# Mutating a nanobody against very short patch repair endonuclease

Target, very short patch repair endonuclease: MPDVVDAATRSRMMSGIRGKNTKPEMLLRRGLHARGLRYRLHARDLPGSPDMVFPARRAVLFVHGCFWHGHDCHLFRMPGSRPDFWRTKIERNREVDRRAVDALREAGWRVAVVWECALKGRTRRDPDAVLDACALWAREGGDWLEIRGRDE

Starting nanobody, numbered sequentially along the chain: EVQLLESGGGLVQPGGSLRLSCAASGFTFSKYAMSWVRQAPGKGPEWVSGINNDGTIFYYARSVKGRFTISRDNSKNTLYLQMNSLRAEDTAVYYCARIKNVADLLRNIINYDYRGQGTLVTVSS

The predicted pose of the binder on its target:
Amino acid sequence: MPDVVDAATRSRMMSGIRGKNTKPEMLLRRGLHARGLRYRLHARDLPGSPDMVFPARRAVLFVHGCFWHGHDCHLFRMPGSRPDFWRTKIERNREVDRRAVDALREAGWRVAVVWECALKGRTRRDPDAVLDACALWAREGGDWLEIRGRDE
Amino acid sequence: EVQLLESGGGLVQPGGSLRLSCAASGFTFSKYAMSWVRQAPGKGPEWVSGINNDGTIFYYARSVKGRFTISRDNSKNTLYLQMNSLRAEDTAVYYCARIKNVADLLRNIINYDYRGQGTLVTVSS
């Protein structure tokens, strides 16, 4: 049976697999837009393809899935099936993340990371509090911001 | 009365590591954001890192990101700074500081209501 999925549809499917346009990402995008921030999405010309780019403020924001990026939190569980495959994959993703952040810093970008565990599940923070912190940081903030979920 | 007592400073070679501690007393530690501020000889104060009250929001100065890690243990009323890959430019007196307004941490504005007496870190070959 031929593959009838066009390139745009396949790209959207792969975005879900790669953590693009996720529910936590959409929450941040919509909330920051409602707060009047202007940004570009998924800039492929920048290291790590940040989820949001604020060019006038030389700032980028990543929304990281905790499993995909190997975050040390309750949302990260090494799969029981094929653990060596997943360990290698996640370690590669962490290395790619580190290189992207280093390159962004060398080019003078301010970087924020918001972890999935801050936005969903039992450790989620108040979404307005996360949005307010991100907005304040984007407008006026310093070099590095990181937000994770609350402890159990 | 609020007290912040830093320890863990010393002389270390470039590339080395130190762990700073700050023992807090006289206030409900778990209700306050905390920070490390450093002041090198002849220079103004500089934010090094900050952490909110429950340890879910972290700030790092560009010069230390990837090398320093802030943490806190609210059950021990203690703030920590793990410093790795130390460089000569990290030489400074390091102060533990209580942040009056968490928005200042997010704005990279040095505005604290209490700080300790500091601990000296010297990085020299």

All structures and binding effects here are computed estimates that only experiments could confirm.

## Trial 1

How does D54Y+F58H, in CDR2, affect the starting nanobody?

Prediction: The pair is disfavored by the calculation. Originally, D54 forms a salt bridge with target R125, while F58 lies against target E146 and R148. The variant has no reliable pose, and neither mutation can be blamed alone. The starting sequence remains the working design.

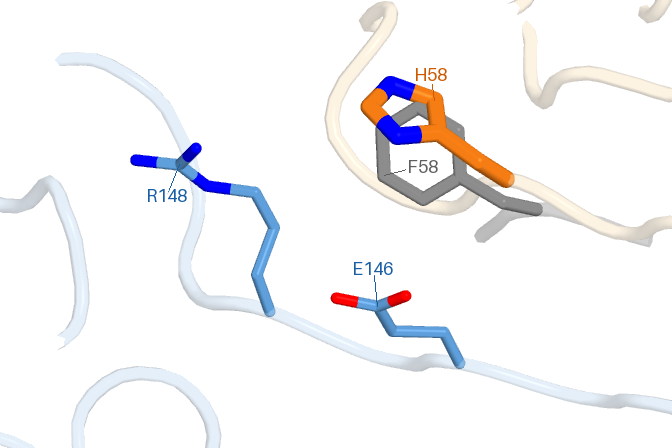
F58H overlaid on the earlier pose, with the old side chain gray, the new one orange, and target E146 and R148 blue. Dashes in these pictures mark polar contacts in a single prediction; the discussion ignores those that don't recur across predictions.

## Trial 2

What happens when T56S removes a methyl group from CDR2?

Prediction: It is predicted to be neutral and is not kept. Serine retains the backbone hydrogen bond with target R148 and still touches R125. Threonine's hydrogen bond to R125 and its packing against target R148 and R150 disappear, apparently at little net cost amid other contact shifts.

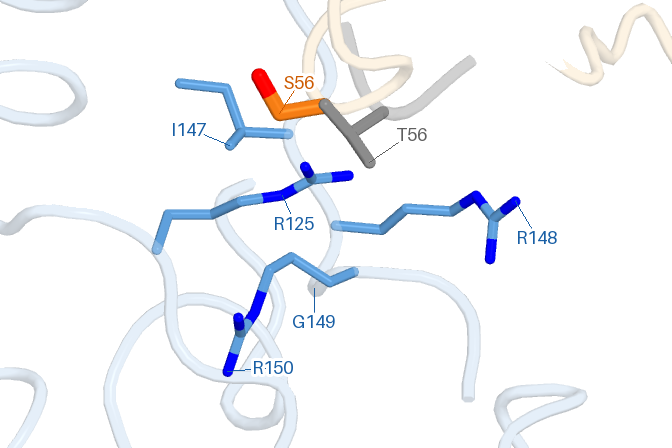
T56S beside target R125, R148 and R150.

## Trial 3

What about a negative charge there, with T56D?

Prediction: This mutation is predicted to be deleterious. T56 nestles among three target arginines, yet aspartate yields no dependable pose. Complementary charge alone seems insufficient here.

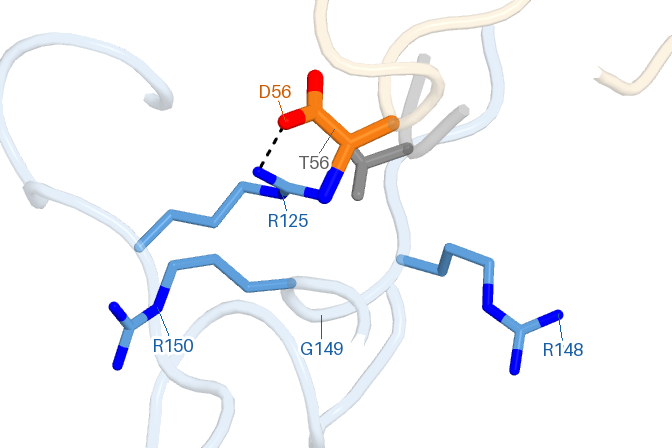
T56D with target R125, R148 and R150.

## Trial 4

How does L106T fare in CDR3?

Prediction: It is disfavored by the calculation. L106 rests against A133 and L136 on a target helix, and the variant cannot be placed reliably. A hydroxyl probably suits this nonpolar patch poorly.

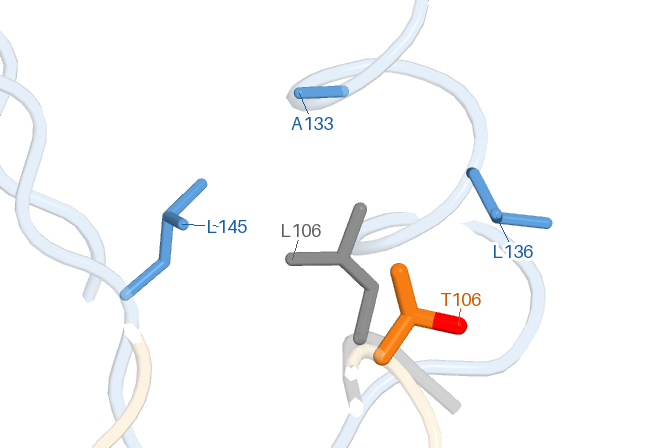
L106T near target A133, L136 and L145.

## Trial 5

What follows from Y59P+R107S, spanning CDR2 and CDR3?

Prediction: Together they are predicted to be deleterious. Y59 only grazes target W144, whereas R107 forms a salt bridge with target E140. Serine removes that charge and proline may distort the backbone, but the pose is uncertain and their effects cannot be separated.

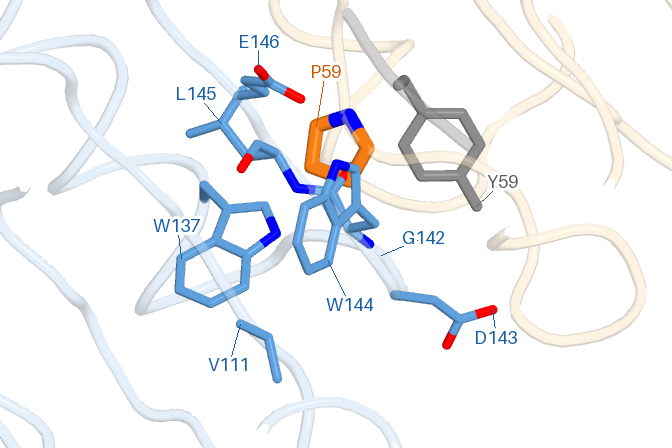
Y59P overlaid on the earlier pose, near target W144, L145 and E146.

## Trial 6

What does A103D do in CDR3?

Prediction: Aspartate is disfavored by the calculation. A103 lightly brushes target L136, and the variant finds no convincing pose. So slight a contact explains little, though a charge beside leucine may be costly.

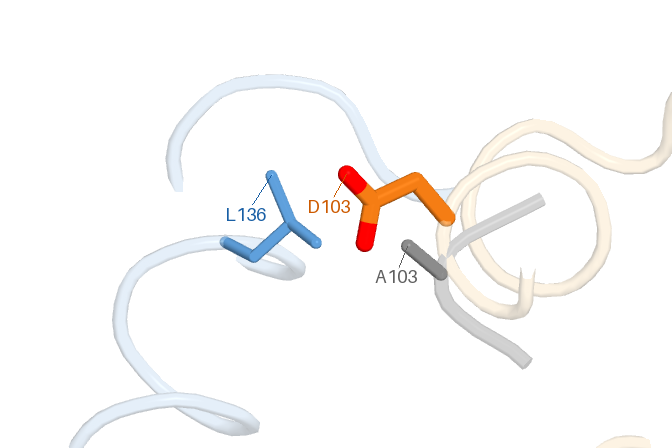
A103D beside target L136.

## Trial 7

How does R107K, exchanging one positive side chain for another, compare with the working design?

Prediction: The exchange is predicted to be deleterious. R107 both packs and pairs its charge with target E140, while lysine leaves the pose unresolved. Arginine's reach and broad guanidinium group may matter beyond its charge.

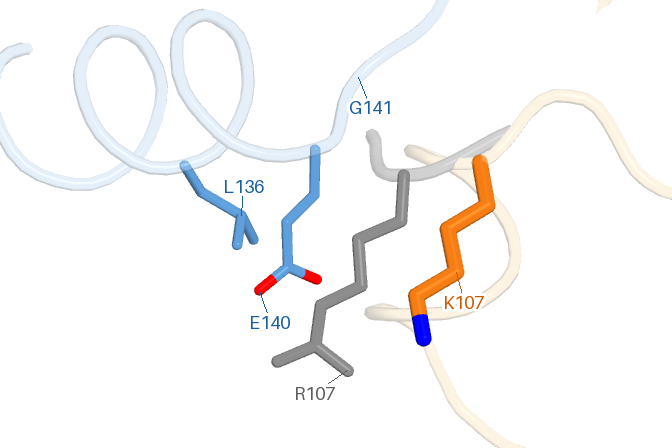
R107K with target L136, E140 and G141.

## Trial 8

What is the effect of A103K?

Prediction: Lysine is disfavored by the calculation. As with aspartate, no reliable pose emerges. Since both charges fare poorly, this spot beside target L136 may prefer something small and uncharged.

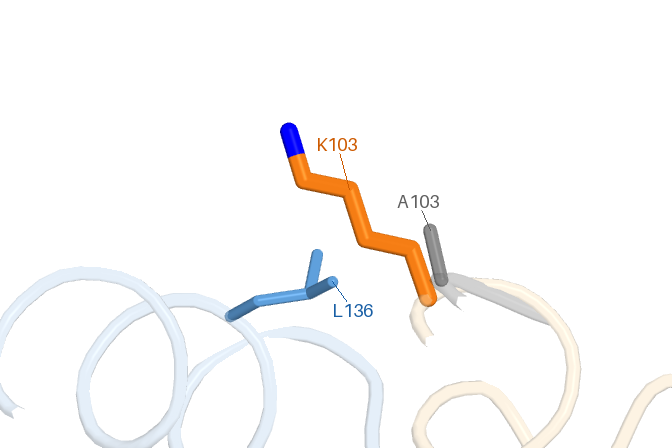
A103K beside target L136.

## Trial 9

What happens when F58L+L106V shrinks two hydrophobic side chains?

Prediction: The pair is strongly favored by the calculation and becomes the working design. L58 keeps the packing and backbone hydrogen bond with target E146 but releases R148. V106 retains target L136, trades A133 for W137, and gains a backbone hydrogen bond with target G142. The shorter side chain may let CDR3 sit closer, although neither mutation is tested alone.

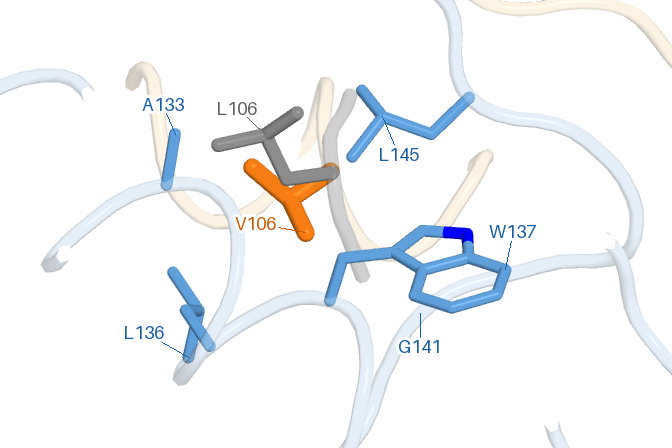
L106V among target A133, L136 and W137.

## Trial 10

How does K31D+N108Q, in CDR1 and CDR3, fare?

Prediction: It is predicted to be deleterious. Binder position 31 makes no persistent contact before or after. Q108 rests against target G142, which N108 only skims in the working design. These contacts do not explain the decline.

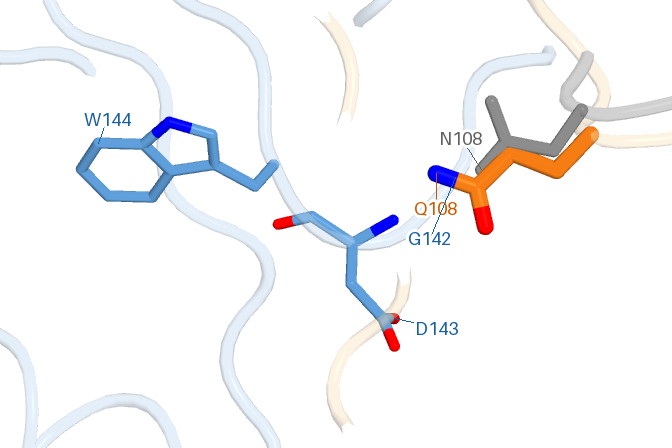
N108Q near target G142, D143 and W144.

## Trial 11

What comes of the adjacent CDR2 mutations G55D+T56V?

Prediction: They are strongly disfavored by the calculation. G55 hardly reaches target R148, whereas D55 puts a negative charge near target D151. V56 preserves threonine's packing and backbone bond but loses the hydrogen bond to target R125. Repulsion and a nonpolar group among arginines could both contribute.

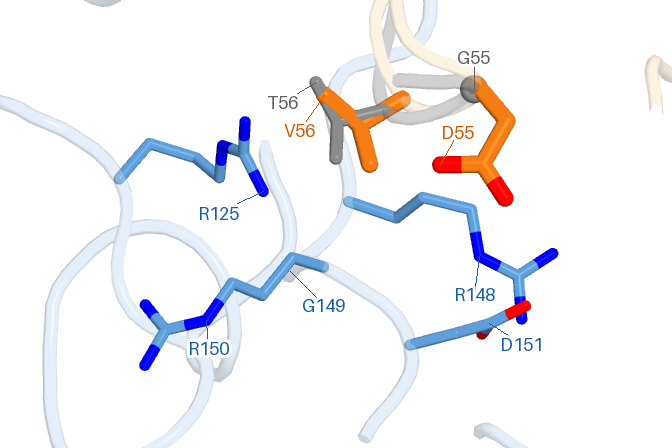
G55D+T56V with target R125, R148, R150 and D151.

## Trial 12

What about G55K+Y59W?

Prediction: This combination is predicted to be deleterious. K55 gains a salt bridge with target D151, but W59 contacts target W144 in place of L145, which Y59 touches in the working design. Binder I57 and R62 also lose packing against target I147 and D143, respectively. These losses may outweigh the new bridge.

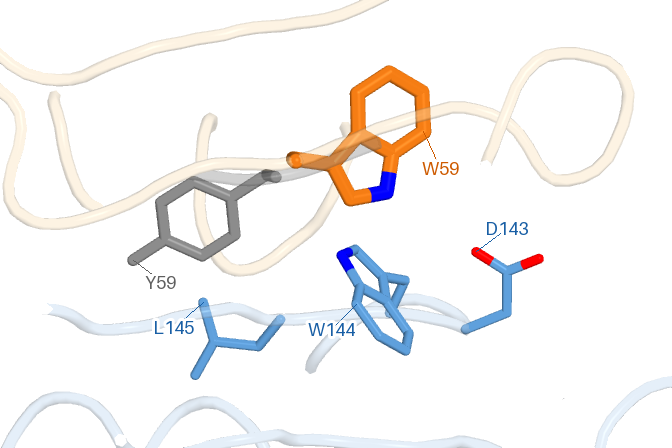
Y59W beside target D143, W144 and L145.

## Trial 13

What happens when I57E replaces a hydrophobic CDR2 residue with an acid?

Prediction: It is predicted to be strongly beneficial and joins the working design. I57 lies against target I147, whereas E57 packs against target R125 and forms a salt bridge with it. Glutamate plausibly offers both the reach and the charge this arginine needs.

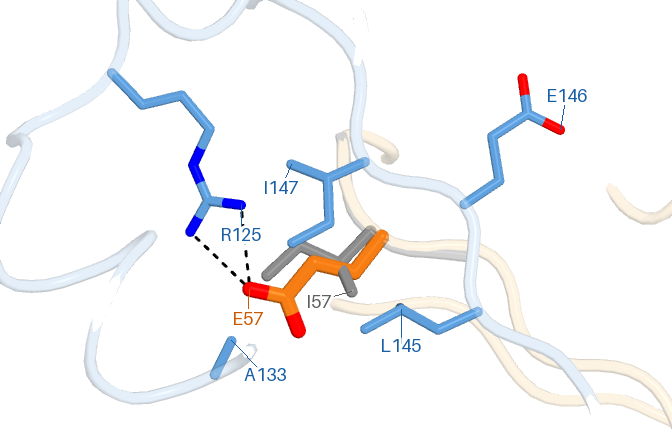
I57E with target R125 and I147.

## Trial 14

How does the working design respond to D54F+L58G?

Prediction: The pair is strongly disfavored by the calculation. D54 now only grazes target R150, while L58 packs against target E146 and bonds to its backbone. The variant has no trustworthy pose. Glycine may loosen the backbone pairing, but the bulky F54 could also be responsible.

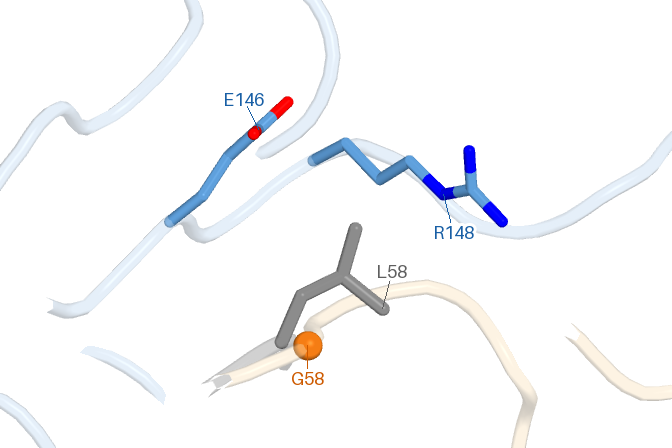
L58G overlaid on the earlier pose, beside target E146 and R148.

## Trial 15

What results from T56E+V106L?

Prediction: These mutations are predicted to be strongly deleterious. E56 forms a salt bridge with target R125 in place of threonine's hydrogen bond and loses packing against R148. L106 keeps valine's contacts, including the backbone bond, and adds target E140 and G141. The contacts give no clear cause, though E56 might compete with binder E57, or leucine might crowd the patch.

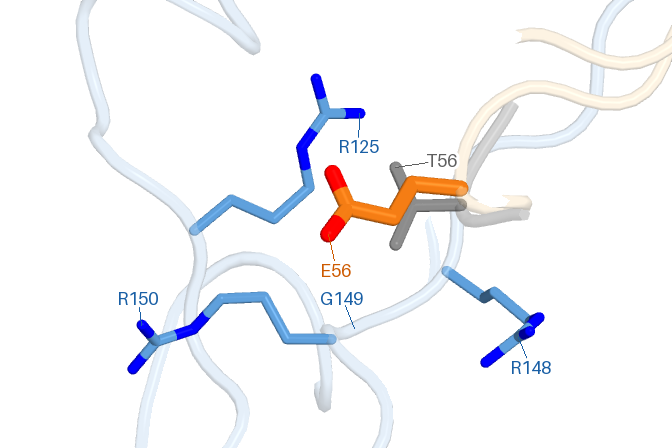
T56E among target R125, R148 and R150.

## Trial 16

What does a large aromatic side chain, introduced by L58W, change?

Prediction: It is predicted to be neutral, so leucine stays. W58 keeps both interactions with target E146 and adds packing against R148, while binder R62 loses packing against target R105. The position appears to tolerate bulk without profiting from it.

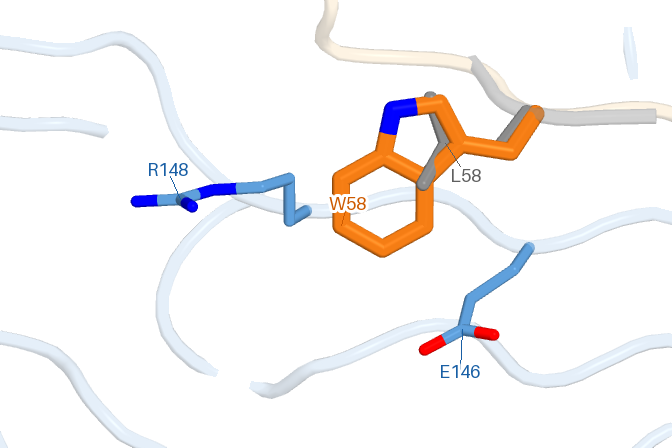
L58W beside target E146 and R148.

## Trial 17

How does V106T, which swaps a methyl for a hydroxyl, fare?

Prediction: Threonine is disfavored by the calculation. Packing against target L136 and W137 persists, as does the backbone bond with G142. With shape and contacts so similar, the likely cost is burying a polar group, consistent with trial 4.

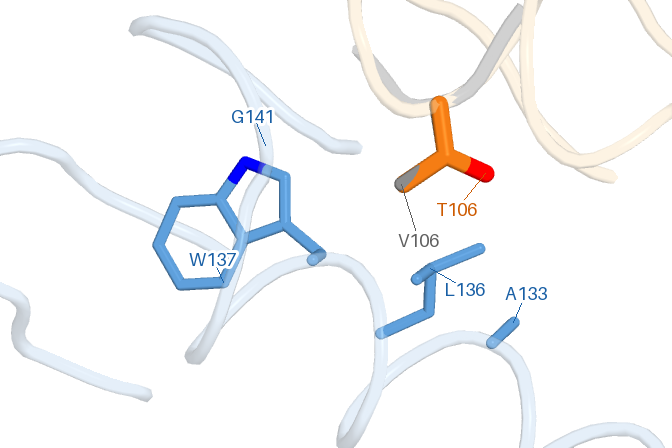
V106T with target A133, L136 and W137.

## Trial 18

What is the effect of G55K+E57G?

Prediction: The pair is predicted to be strongly deleterious. K55 packs and forms a salt bridge with target D151, but G57 gives up the bridge to target R125 and merely skims the nearby strand. Binder T56 also loses target R150. Removing glutamate is probably costly, given trial 13, though K55 may contribute.

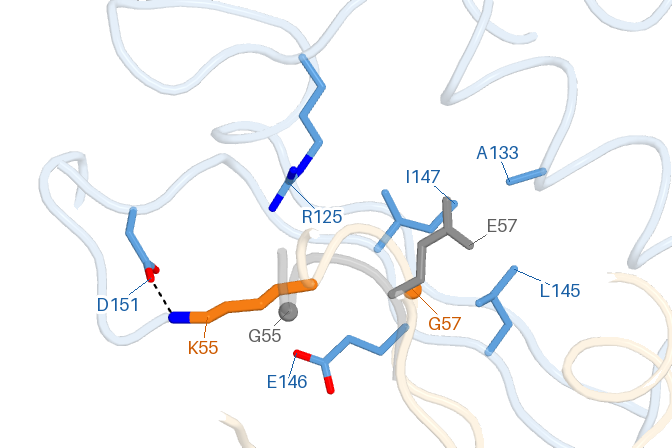
G55K+E57G with target R125, I147 and D151.

## What the predictions favor

The best design carries F58L+L106V+I57E and is strongly favored over the start, with a confidently modelled interface: EVQLLESGGGLVQPGGSLRLSCAASGFTFSKYAMSWVRQAPGKGPEWVSGINNDGTELYYARSVKGRFTISRDNSKNTLYLQMNSLRAEDTAVYYCARIKNVADLVRNIINYDYRGQGTLVTVSS

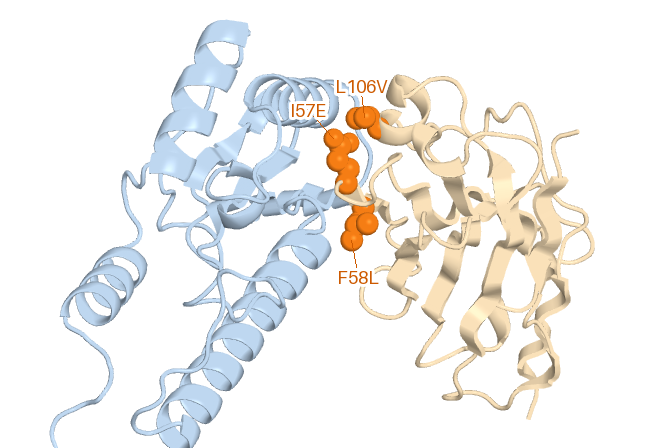
The final complex, with the target pale blue, the binder pale orange and the side chains of I57E, F58L and L106V as orange spheres.

The predictions favor a CDR2 that pairs its backbone with target E146 and R148. They prefer glutamate at binder position 57 for target R125, a small hydroxyl-bearing residue at 56, and a hydrophobic residue such as leucine or tryptophan at 58. In CDR3, they favor nonpolar valine at 106 against target L136 and W137, and arginine at 107 for target E140. Binder Y59 contacts target L145, while the untested framework residues Y60, R62 and K65 engage target R105, D143 and W144.

The calculation argues against aspartate at binder position 56, either charge at 103, threonine at 106 and lysine at 107. Replacing G55 or Y59 is also disfavored, though only tested alongside other mutations. An extra salt bridge does not guarantee better predicted binding, particularly when neighboring packing is lost.